# Design review: a minibinder for a Streptomycetaceae HEAT repeat protein

The starting design is a 66-residue minibinder that rests two helices against a HEAT repeat-containing protein from Streptomycetaceae.

Target sequence: MTVTSSGQDWEEISRIDASLPRGFLGENETERIRESFPDAPQRIVGWLRLLTNEEEWATFNRFALLAAEFAPPGLVDVLRPVLQAAPTAANQEGLVEILGDLADPAATSTVIAYFDRTWPQETPFYSSSVKALEALGAIGTEEAQSFLRSLAEDHGKPAPLRWYAAVELQIEDELGFDEDTMLASQ

Starting binder: NEEKEEIIELFEKEIEKEFKEFEYDIEGFYKEDGSDEDSIFRFVKKFKRFVRRIYFKVLIFRRLLR

Predicted structure:
């Protein structure tokens, strides 16, 4: 790997980042980036690796959102380890949602681990936790489906989370959930 | 009382978050021809997810105010 190559990557990262919004990234901005930086879809996985190595999390978060729109090969292999390591400044909620959108089986155990560490701290609305359940539903591996069913059937877990898991599997009626009463806290 | 006001404020923030995220999720649909089957399918999936997340939070909110 040459210093010239790395230096060129950082220059391109800086130019793209200057054109990105500091809030949410819409599909409009994605198309503008494609037009202005036509090589970005092929290079963004490499840029995410550089951003991870340098712990540039603010830029990483914006580039991960952009990368999700491109969905290039190898994206899951960069995003999954970052979510697994759970750096405080990384947008973990966004990463789990992206992994669900990619629906790659390789993300299953990482998304489960995210759910397990997140739901106890999210009473009463569980906003990030249910995104993990949605991601598991979208990924759809046997492990993901088994986890969702186990959660839906676990009377030791909060009823709202059990209901959400059941809905992801479309078994809420089978399990006898009454939406008005099943969301009542213990 | 003060506890109910805190719950209402939290709920309002959660709902605003959902609308903001949905607004961004569908932004590209307006710029593309919405008659394309793939575009309509993506919109329906995002809309169903948005509705479920809103419904979920409304049910929790109603329970908390009892």
């Amino acid at each position: 790997m040459t210093v010239t190559s790395s230096g060129q990557d950082w220059e391109e990262i800086s130019r793209i980042d200057a054109s990105l919004p500091r809030g949410f990234l819409g599909e409009n901005e994605t198309e503008r980036i494609r037009e202005s930086f036509p090589d970005a879809p092929q290079r963004i996985v490499g840029w995410l690796r550089l951003l991870t190595n340098e712990e540039e999390w603010a830029t990483f978060n914006r580039f991960a959102l952009l990368a999700a729109e491109f969905a290039p090969p190898g994206l899951v292999d960069v995003l999954r380890p970052v979510l697994q390591a759970a750096p405080t400044a990384a947008n973990q909620e966004g990463l789990v949602e992206i992994l669900g959108d990619l629906a790659d089986p390789a993300a299953t155990s990482t998304v489960i681990a995210y759910f397990d560490r997140t739901w106890p701290q999210e009473t009463p609305f569980y906003s990030s936790s249910v995104k993990a359940l949605e991601a598991l539903g979208a990924i759809g591996t046997e492990e993901a489906q088994s986890f969702l069913r186990s959660l839906a059937e676990d009377h030791g877990k909060p009823a709202p989370l059990r209901w959400y898991a059941a809905v992801e599997l479309q078994i809420e009626d089978e399990l006898g959930f009454d939406e008005d009463t099943m969301l009542a806290s213990q | 009382n003060e506890e109910k006001e805190e719950i209402i404020e939290l709920f309002e923030k959660e709902i605003e978050k959902e609308f903001k995220e949905f607004e961004y999720d569908i932004e590209g649909f307006y710029k593309e021809d919405g008659s394309d089957e793939d575009s309509i399918f993506r919109f329906v999936k995002k809309f169903k997810r948005f509705v479920r997340r809103i419904y979920f939070k409304v049910l929790i909110f109603r329970r908390l105010l009892r």

Helix 2 makes most of the contact. Its F56 sits among the target's V130, P160, W163 and Y164, its I60 lies against P124, F125 and P160, and its R49, R52 and R53 pair with acidic target residues. Helix 1 reaches the target's F125, E93 and K131, and the loop around F24.

All structures and binding changes here are computed, with nothing measured in the lab. Each step mutates the parent, the best design so far. Mutated positions always belong to the binder.

## Step 1: E18Q, K57H, I60L

With E18Q, K57H and I60L, the binder is expected to bind less tightly. H57 stays against the target's F125 but lacks the lysine's hydrogen bond to S127, and L60 loses the isoleucine's contact with P124. Position 18 only grazes the target either way. A looser fit along this loop is a plausible cause, and the starting design remains the parent.

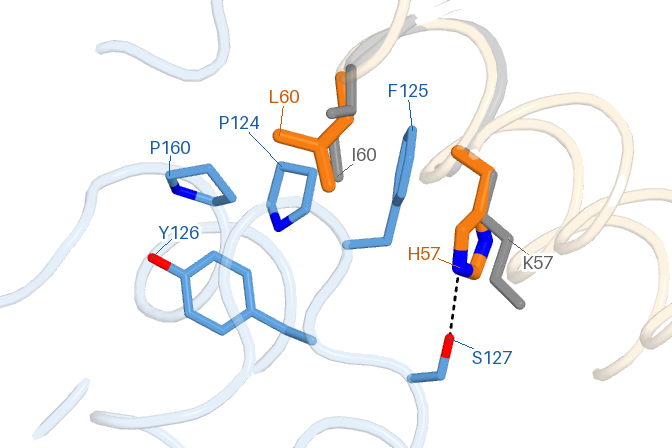
I60L and K57H near the target's P124, F125, S127 and P160, with old side chains in gray, new ones in orange and target residues in blue. Dashes in these pictures mark polar contacts in a single prediction; the text goes by what most predictions agree on, which may be fewer bonds.

## Step 2: Y24P, R62K

The predicted affinity of the Y24P, R62K variant comes out ahead of the parent's. Proline lies against the target's F24, as tyrosine did, while K62 gives up a salt bridge to the target's D180. Binder R49 and R66 gain contacts with E97 and L183, respectively. Proline may reshape helix 1, but the contacts offer no clear explanation. Both mutations carry forward.

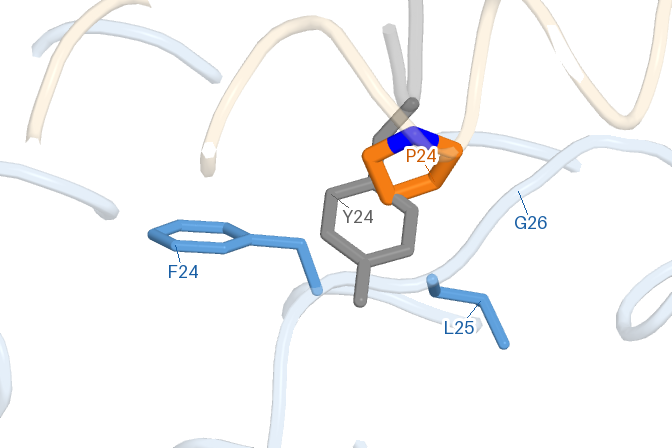
Y24P beside the target's F24, L25 and G26.

## Step 3: K46V, F56V, L64Q

Once K46V, F56V and L64Q are introduced, the design becomes a weaker binder in the prediction. V46 cannot keep the salt bridge to the target's E69. V56 still touches W163 and Y164 but no longer reaches V130, P160 or M182, probably leaving that hydrophobic pocket underfilled. Q64 retains the contact with P124. The parent is kept.

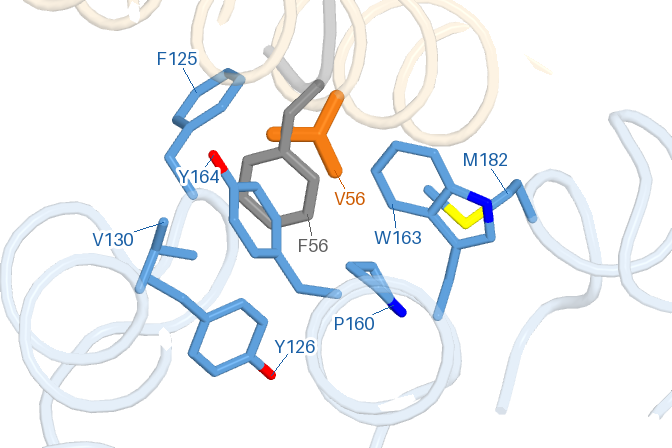
F56V among the target's V130, P160, W163, Y164 and M182.

## Step 4: E14Q, P24V

In this model, E14Q and P24V appear to leave the binder worse at binding the target. Q14 adds a hydrogen bond to the target's S127, but V24 only brushes the F24 ring that proline rested on. The pose shifts, and binder E21 also loses that ring. A poorer fit there may outweigh the new bond. Neither mutation is retained.

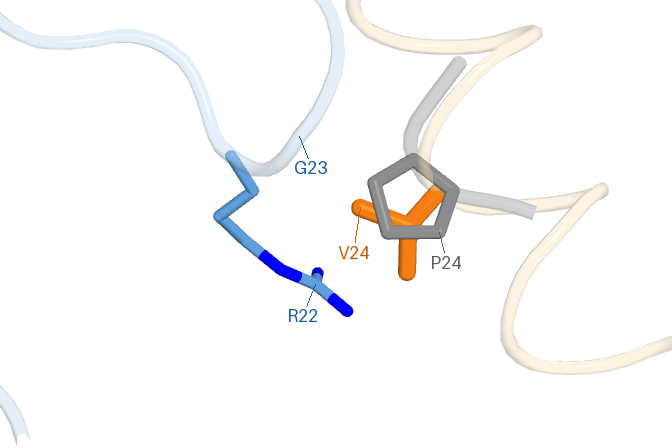
P24V near the target's R22 and G23, with the old binder laid onto the new pose.

## Step 5: K31S, R63M

K31S and R63M may leave the binder about as potent as the parent in predicted binding. S31 hydrogen bonds to the target's N28, which lysine simply lay against. M63 loses arginine's hydrogen bonds to the backbone of the target's tail, but keeps touching L183 and Q186 and adds P160. Those bonds seem replaceable. The parent is unchanged.

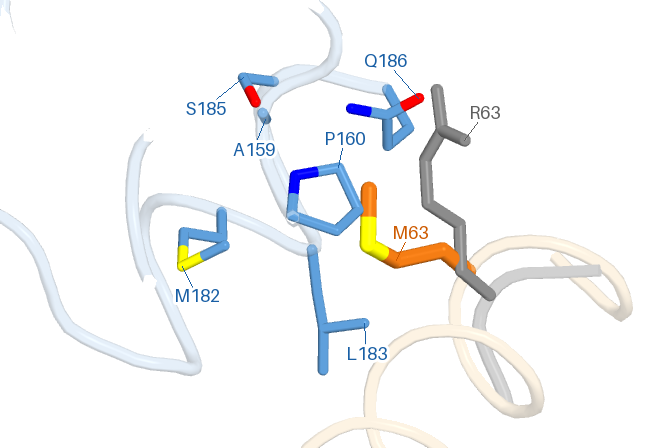
R63M beside the target's P160, L183, S185 and Q186.

## Step 6: E18Y, F56Y

The expected effect of E18Y and F56Y on affinity is detrimental. Both tyrosines gain hydrogen bonds to the target backbone, Y18 at S127 and Y56 at F125. Y56 keeps most of phenylalanine's neighbours but loses M182, and binder K17 loses its bond to S127. Burying a hydroxyl may cost more than the new bond returns. The pair is dropped.

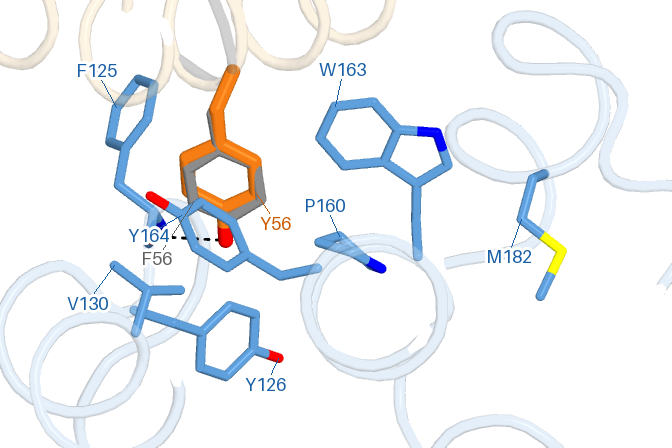
F56Y among the target's F125, V130, P160, W163 and Y164.

## Step 7: E14A, F56L, K62R

With E14A, F56L and K62R, the binder is expected to bind about as tightly as before. A14 still touches the target's F125, and the restored R62 barely reaches D180. L56 loses V130 and M182 but, unlike valine, holds P160 along with W163 and Y164. This suggests the pocket can accept a nonaromatic side chain of sufficient reach. The parent stays.

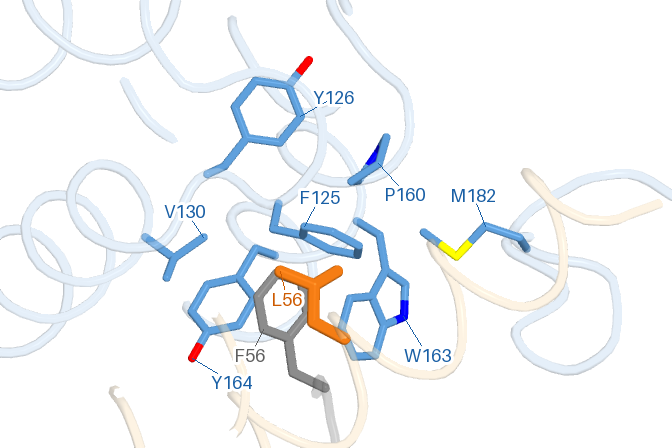
F56L against the target's P160, W163 and Y164.

## Step 8: R63Q, R66I

The computed affinity of the R63Q, R66I variant comes out roughly even with the parent's. Both arginines hydrogen bonded to the backbone of the target's tail and lay against L183. Q63 now only skims the tail, and I66 has no lasting contact. These terminal interactions apparently contribute little. Neither mutation is adopted.

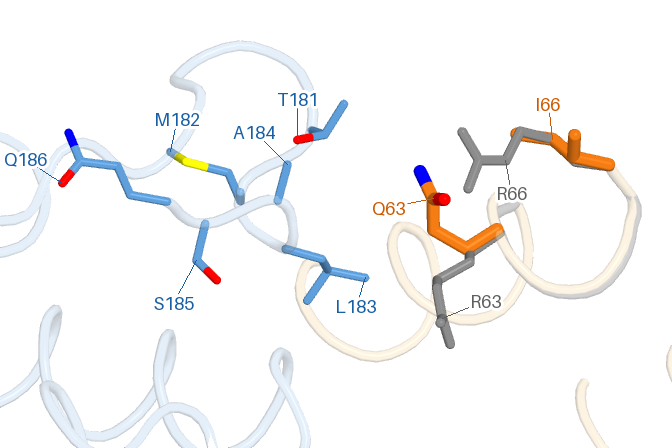
R63Q and R66I along the target's tail, T181 to Q186.

## Step 9: K20F, R52H, F56M

Once K20F, R52H and F56M are introduced, the design is predicted to be neither a tighter nor a weaker binder. F20 settles on the target's F24, which lysine hardly touched. H52 trades the E168 salt bridge for contact with W163, and flexible M56 keeps all of phenylalanine's partners except M182. Gains and losses may cancel, and the parent stands.

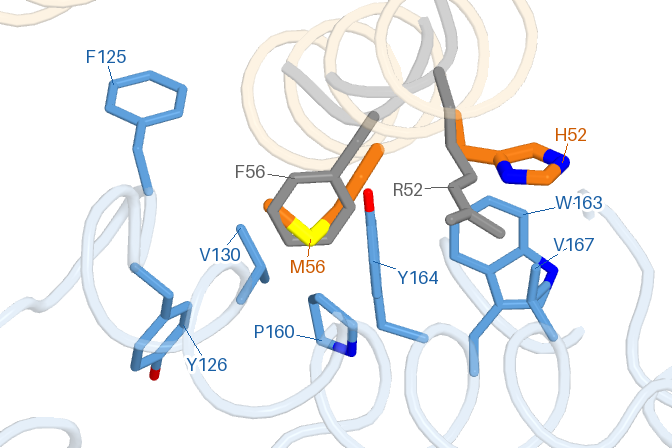
F56M and R52H near the target's V130, P160, W163, Y164 and V167.

## Step 10: E18K, E21D, R63D

In this model, E18K, E21D and R63D appear to leave the binder much worse at binding the target. K18 brings a positive charge close to the target's K131, while the shorter D21 loses the salt bridge to that lysine. Binder K17 also parts from E93. D63 keeps only L183, but since other replacements there were tolerated, disrupted charge pairing on helix 1 seems the likelier cause. The set is discarded.

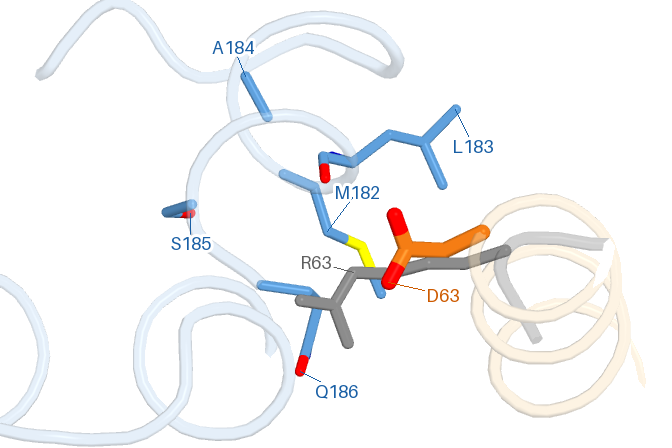
R63D beside the target's tail, M182 to Q186.

## Step 11: K31F, E32M, R53Y

K31F, E32M and R53Y may leave predicted binding about as strong as the parent's. F31 loses the target's N28, and M32, like the glutamate, makes only glancing contact. Y53 gives up salt bridges to the target's E97 and E134, but still lies against K131 and hydrogen bonds to E134. A neutral donor may therefore suffice here. The parent is retained.

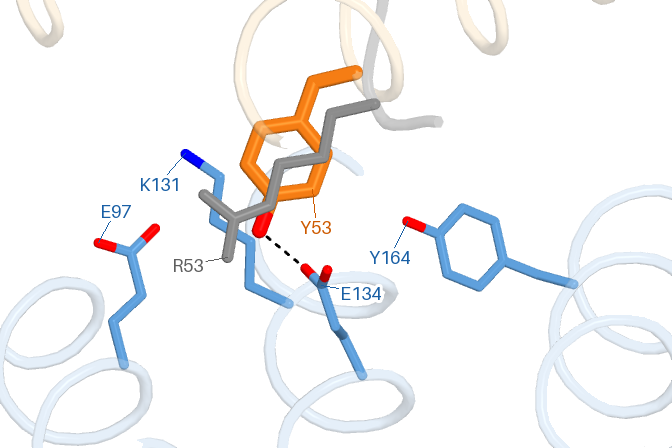
R53Y near the target's E97, K131 and E134.

## Step 12: Y55H, I60W, F61W

The predicted effect of Y55H, I60W and F61W on affinity is unfavorable. H55 keeps the hydrogen bond to the target's E179 but loses tyrosine's packing on W163. W60 adds M182 and a bond to the P124 backbone, and W61 makes fuller contact with F125. The lost aromatic packing or crowding by the tryptophans could be responsible. None carries forward.

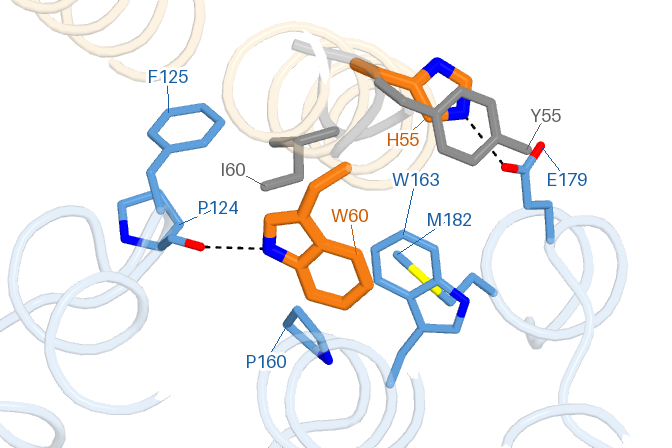
I60W and Y55H near the target's P124, F125, P160, W163 and E179.

## Step 13: K20M, R53L

With K20M and R53L, the binder is expected to bind far less tightly. M20 loses what was only a faint contact with the target's F24. L53 touches Y164 but abandons E97, K131 and E134. Tyrosine kept a hydrogen bond to E134 and leucine cannot, so leaving that charged patch without a partner probably explains much of the drop. The parent is kept.

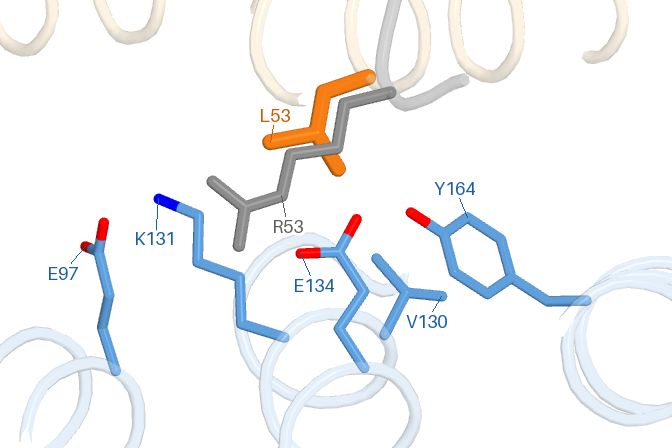
R53L near the target's E97, K131, E134 and Y164.

## Step 14: E14H, L64I

The modelled affinity of the E14H, L64I variant comes out about level with the parent's. H14 stays on the target's F125 and bonds to S127, while binder K17 loses its own bond to that serine. I64 covers P124 as leucine did. These look like equivalent exchanges, and the parent stays.

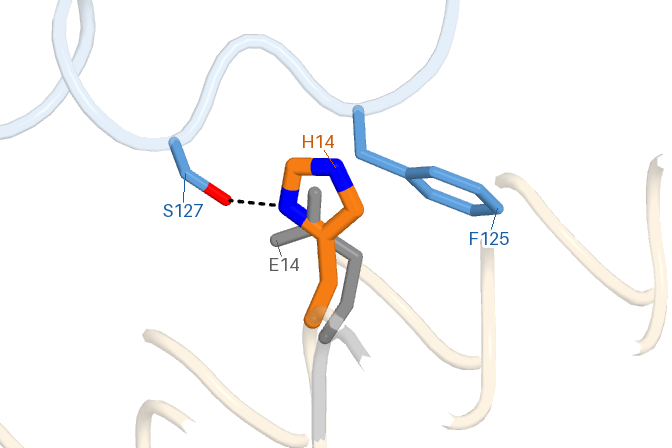
E14H beside the target's F125 and S127.

## Step 15: P24Y, I60L

Once P24Y and I60L are introduced, predicted binding becomes weaker. The restored tyrosine touches the target's F24, as proline did. L60 again loses P124, as in step 1, suggesting that isoleucine's branching fits this loop better. Reversing part of step 2 could also account for the decline. Both mutations are dropped.

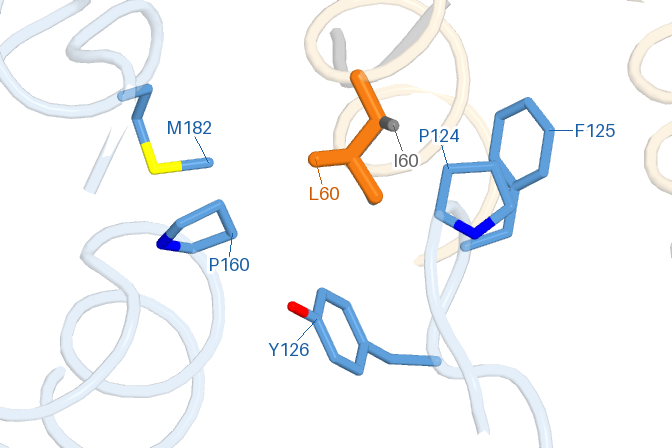
I60L near the target's P124, F125 and P160.

## Step 16: S39E, L59M

In this model, S39E and L59M appear to leave the binder no better or worse at binding the target. E39 loses serine's marginal contact with the target's E27. M59 keeps M182 and exchanges E179 for L183, so either hydrophobic side chain seems to suit the tail. The parent is unchanged.

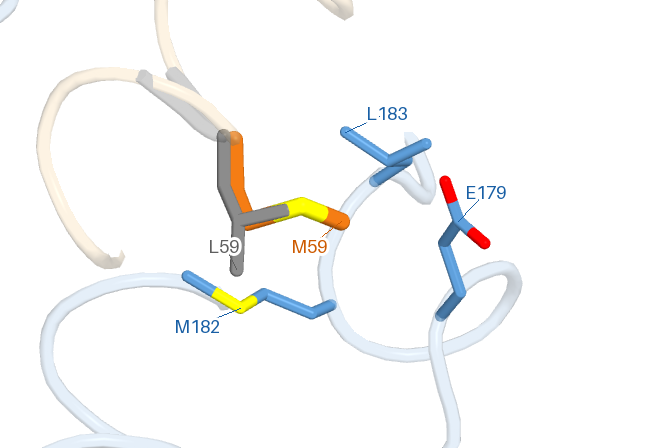
L59M beside the target's E179, M182 and L183.

## Step 17: E14A, E32L, R49N

E14A, E32L and R49N may render the binder more potent than the parent in predicted binding. A14 keeps the target's F125. L32 packs against the target's F24, where glutamate only grazed nearby residues. N49 stays on E134 but surrenders salt bridges to E97 and D101. The pose shifts, and binder D25 gains packing and a backbone hydrogen bond at F24. Better burial of that ring may drive the gain, though no mutation is isolated. All three carry forward.

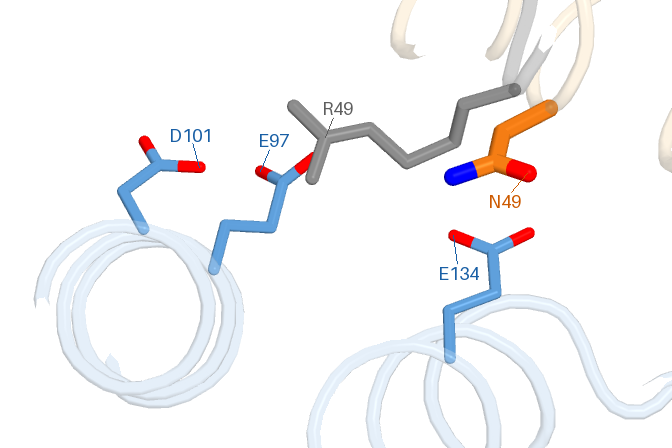
R49N near the target's E97, D101 and E134.

## The resulting design

The step 17 variant is the best overall, carrying E14A, Y24P, E32L, R49N and R62K. Its interface is confidently modelled, and it is predicted to bind better than the start.

Final binder: NEEKEEIIELFEKAIEKEFKEFEPDIEGFYKLDGSDEDSIFRFVKKFKNFVRRIYFKVLIFKRLLR

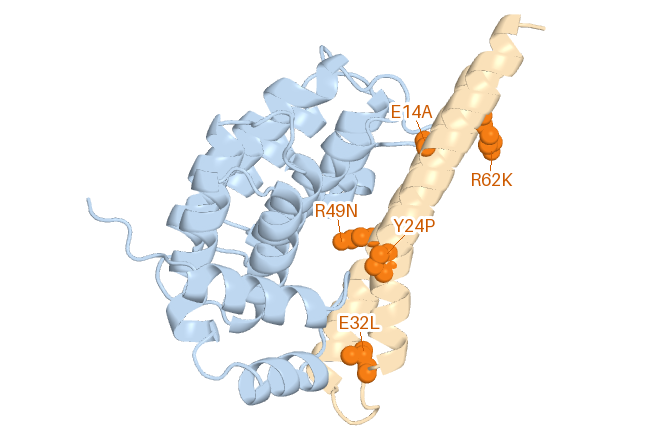
The final complex, with the target in pale blue, the binder in pale orange and side chains that differ from the start as orange spheres.

## What this target wants

Because every step combines mutations, preferences at single positions are inferences. The predictions favor a hydrophobic centre on helix 2. Binder position 56 suits phenylalanine, with leucine or methionine tolerated, in the pocket lined by the target's V130, P160, W163 and Y164. Isoleucine is favored at 60 against P124 and F125, and tyrosine at 55 against W163. Valine or tyrosine at 56, and leucine or tryptophan at 60, appear only in designs predicted to be weaker.

Beside this centre, the predictions favor arginine or tyrosine at binder position 53 to engage the target's E134, and binder K17 and E21 paired with the target's E93 and K131. The largest predicted losses accompany leucine at 53, or a shortened acid at 21 combined with lysine at 18, so these are best avoided.

The favored pose also surrounds the target's F24 with binder D25, L32, S39, R42, F43 and K46, with proline at binder position 24 resting on the target's R22. Binder position 14 needs no more than alanine, and the salt bridges from 49 and 62 and the tail contacts from 63 and 66 appear dispensable.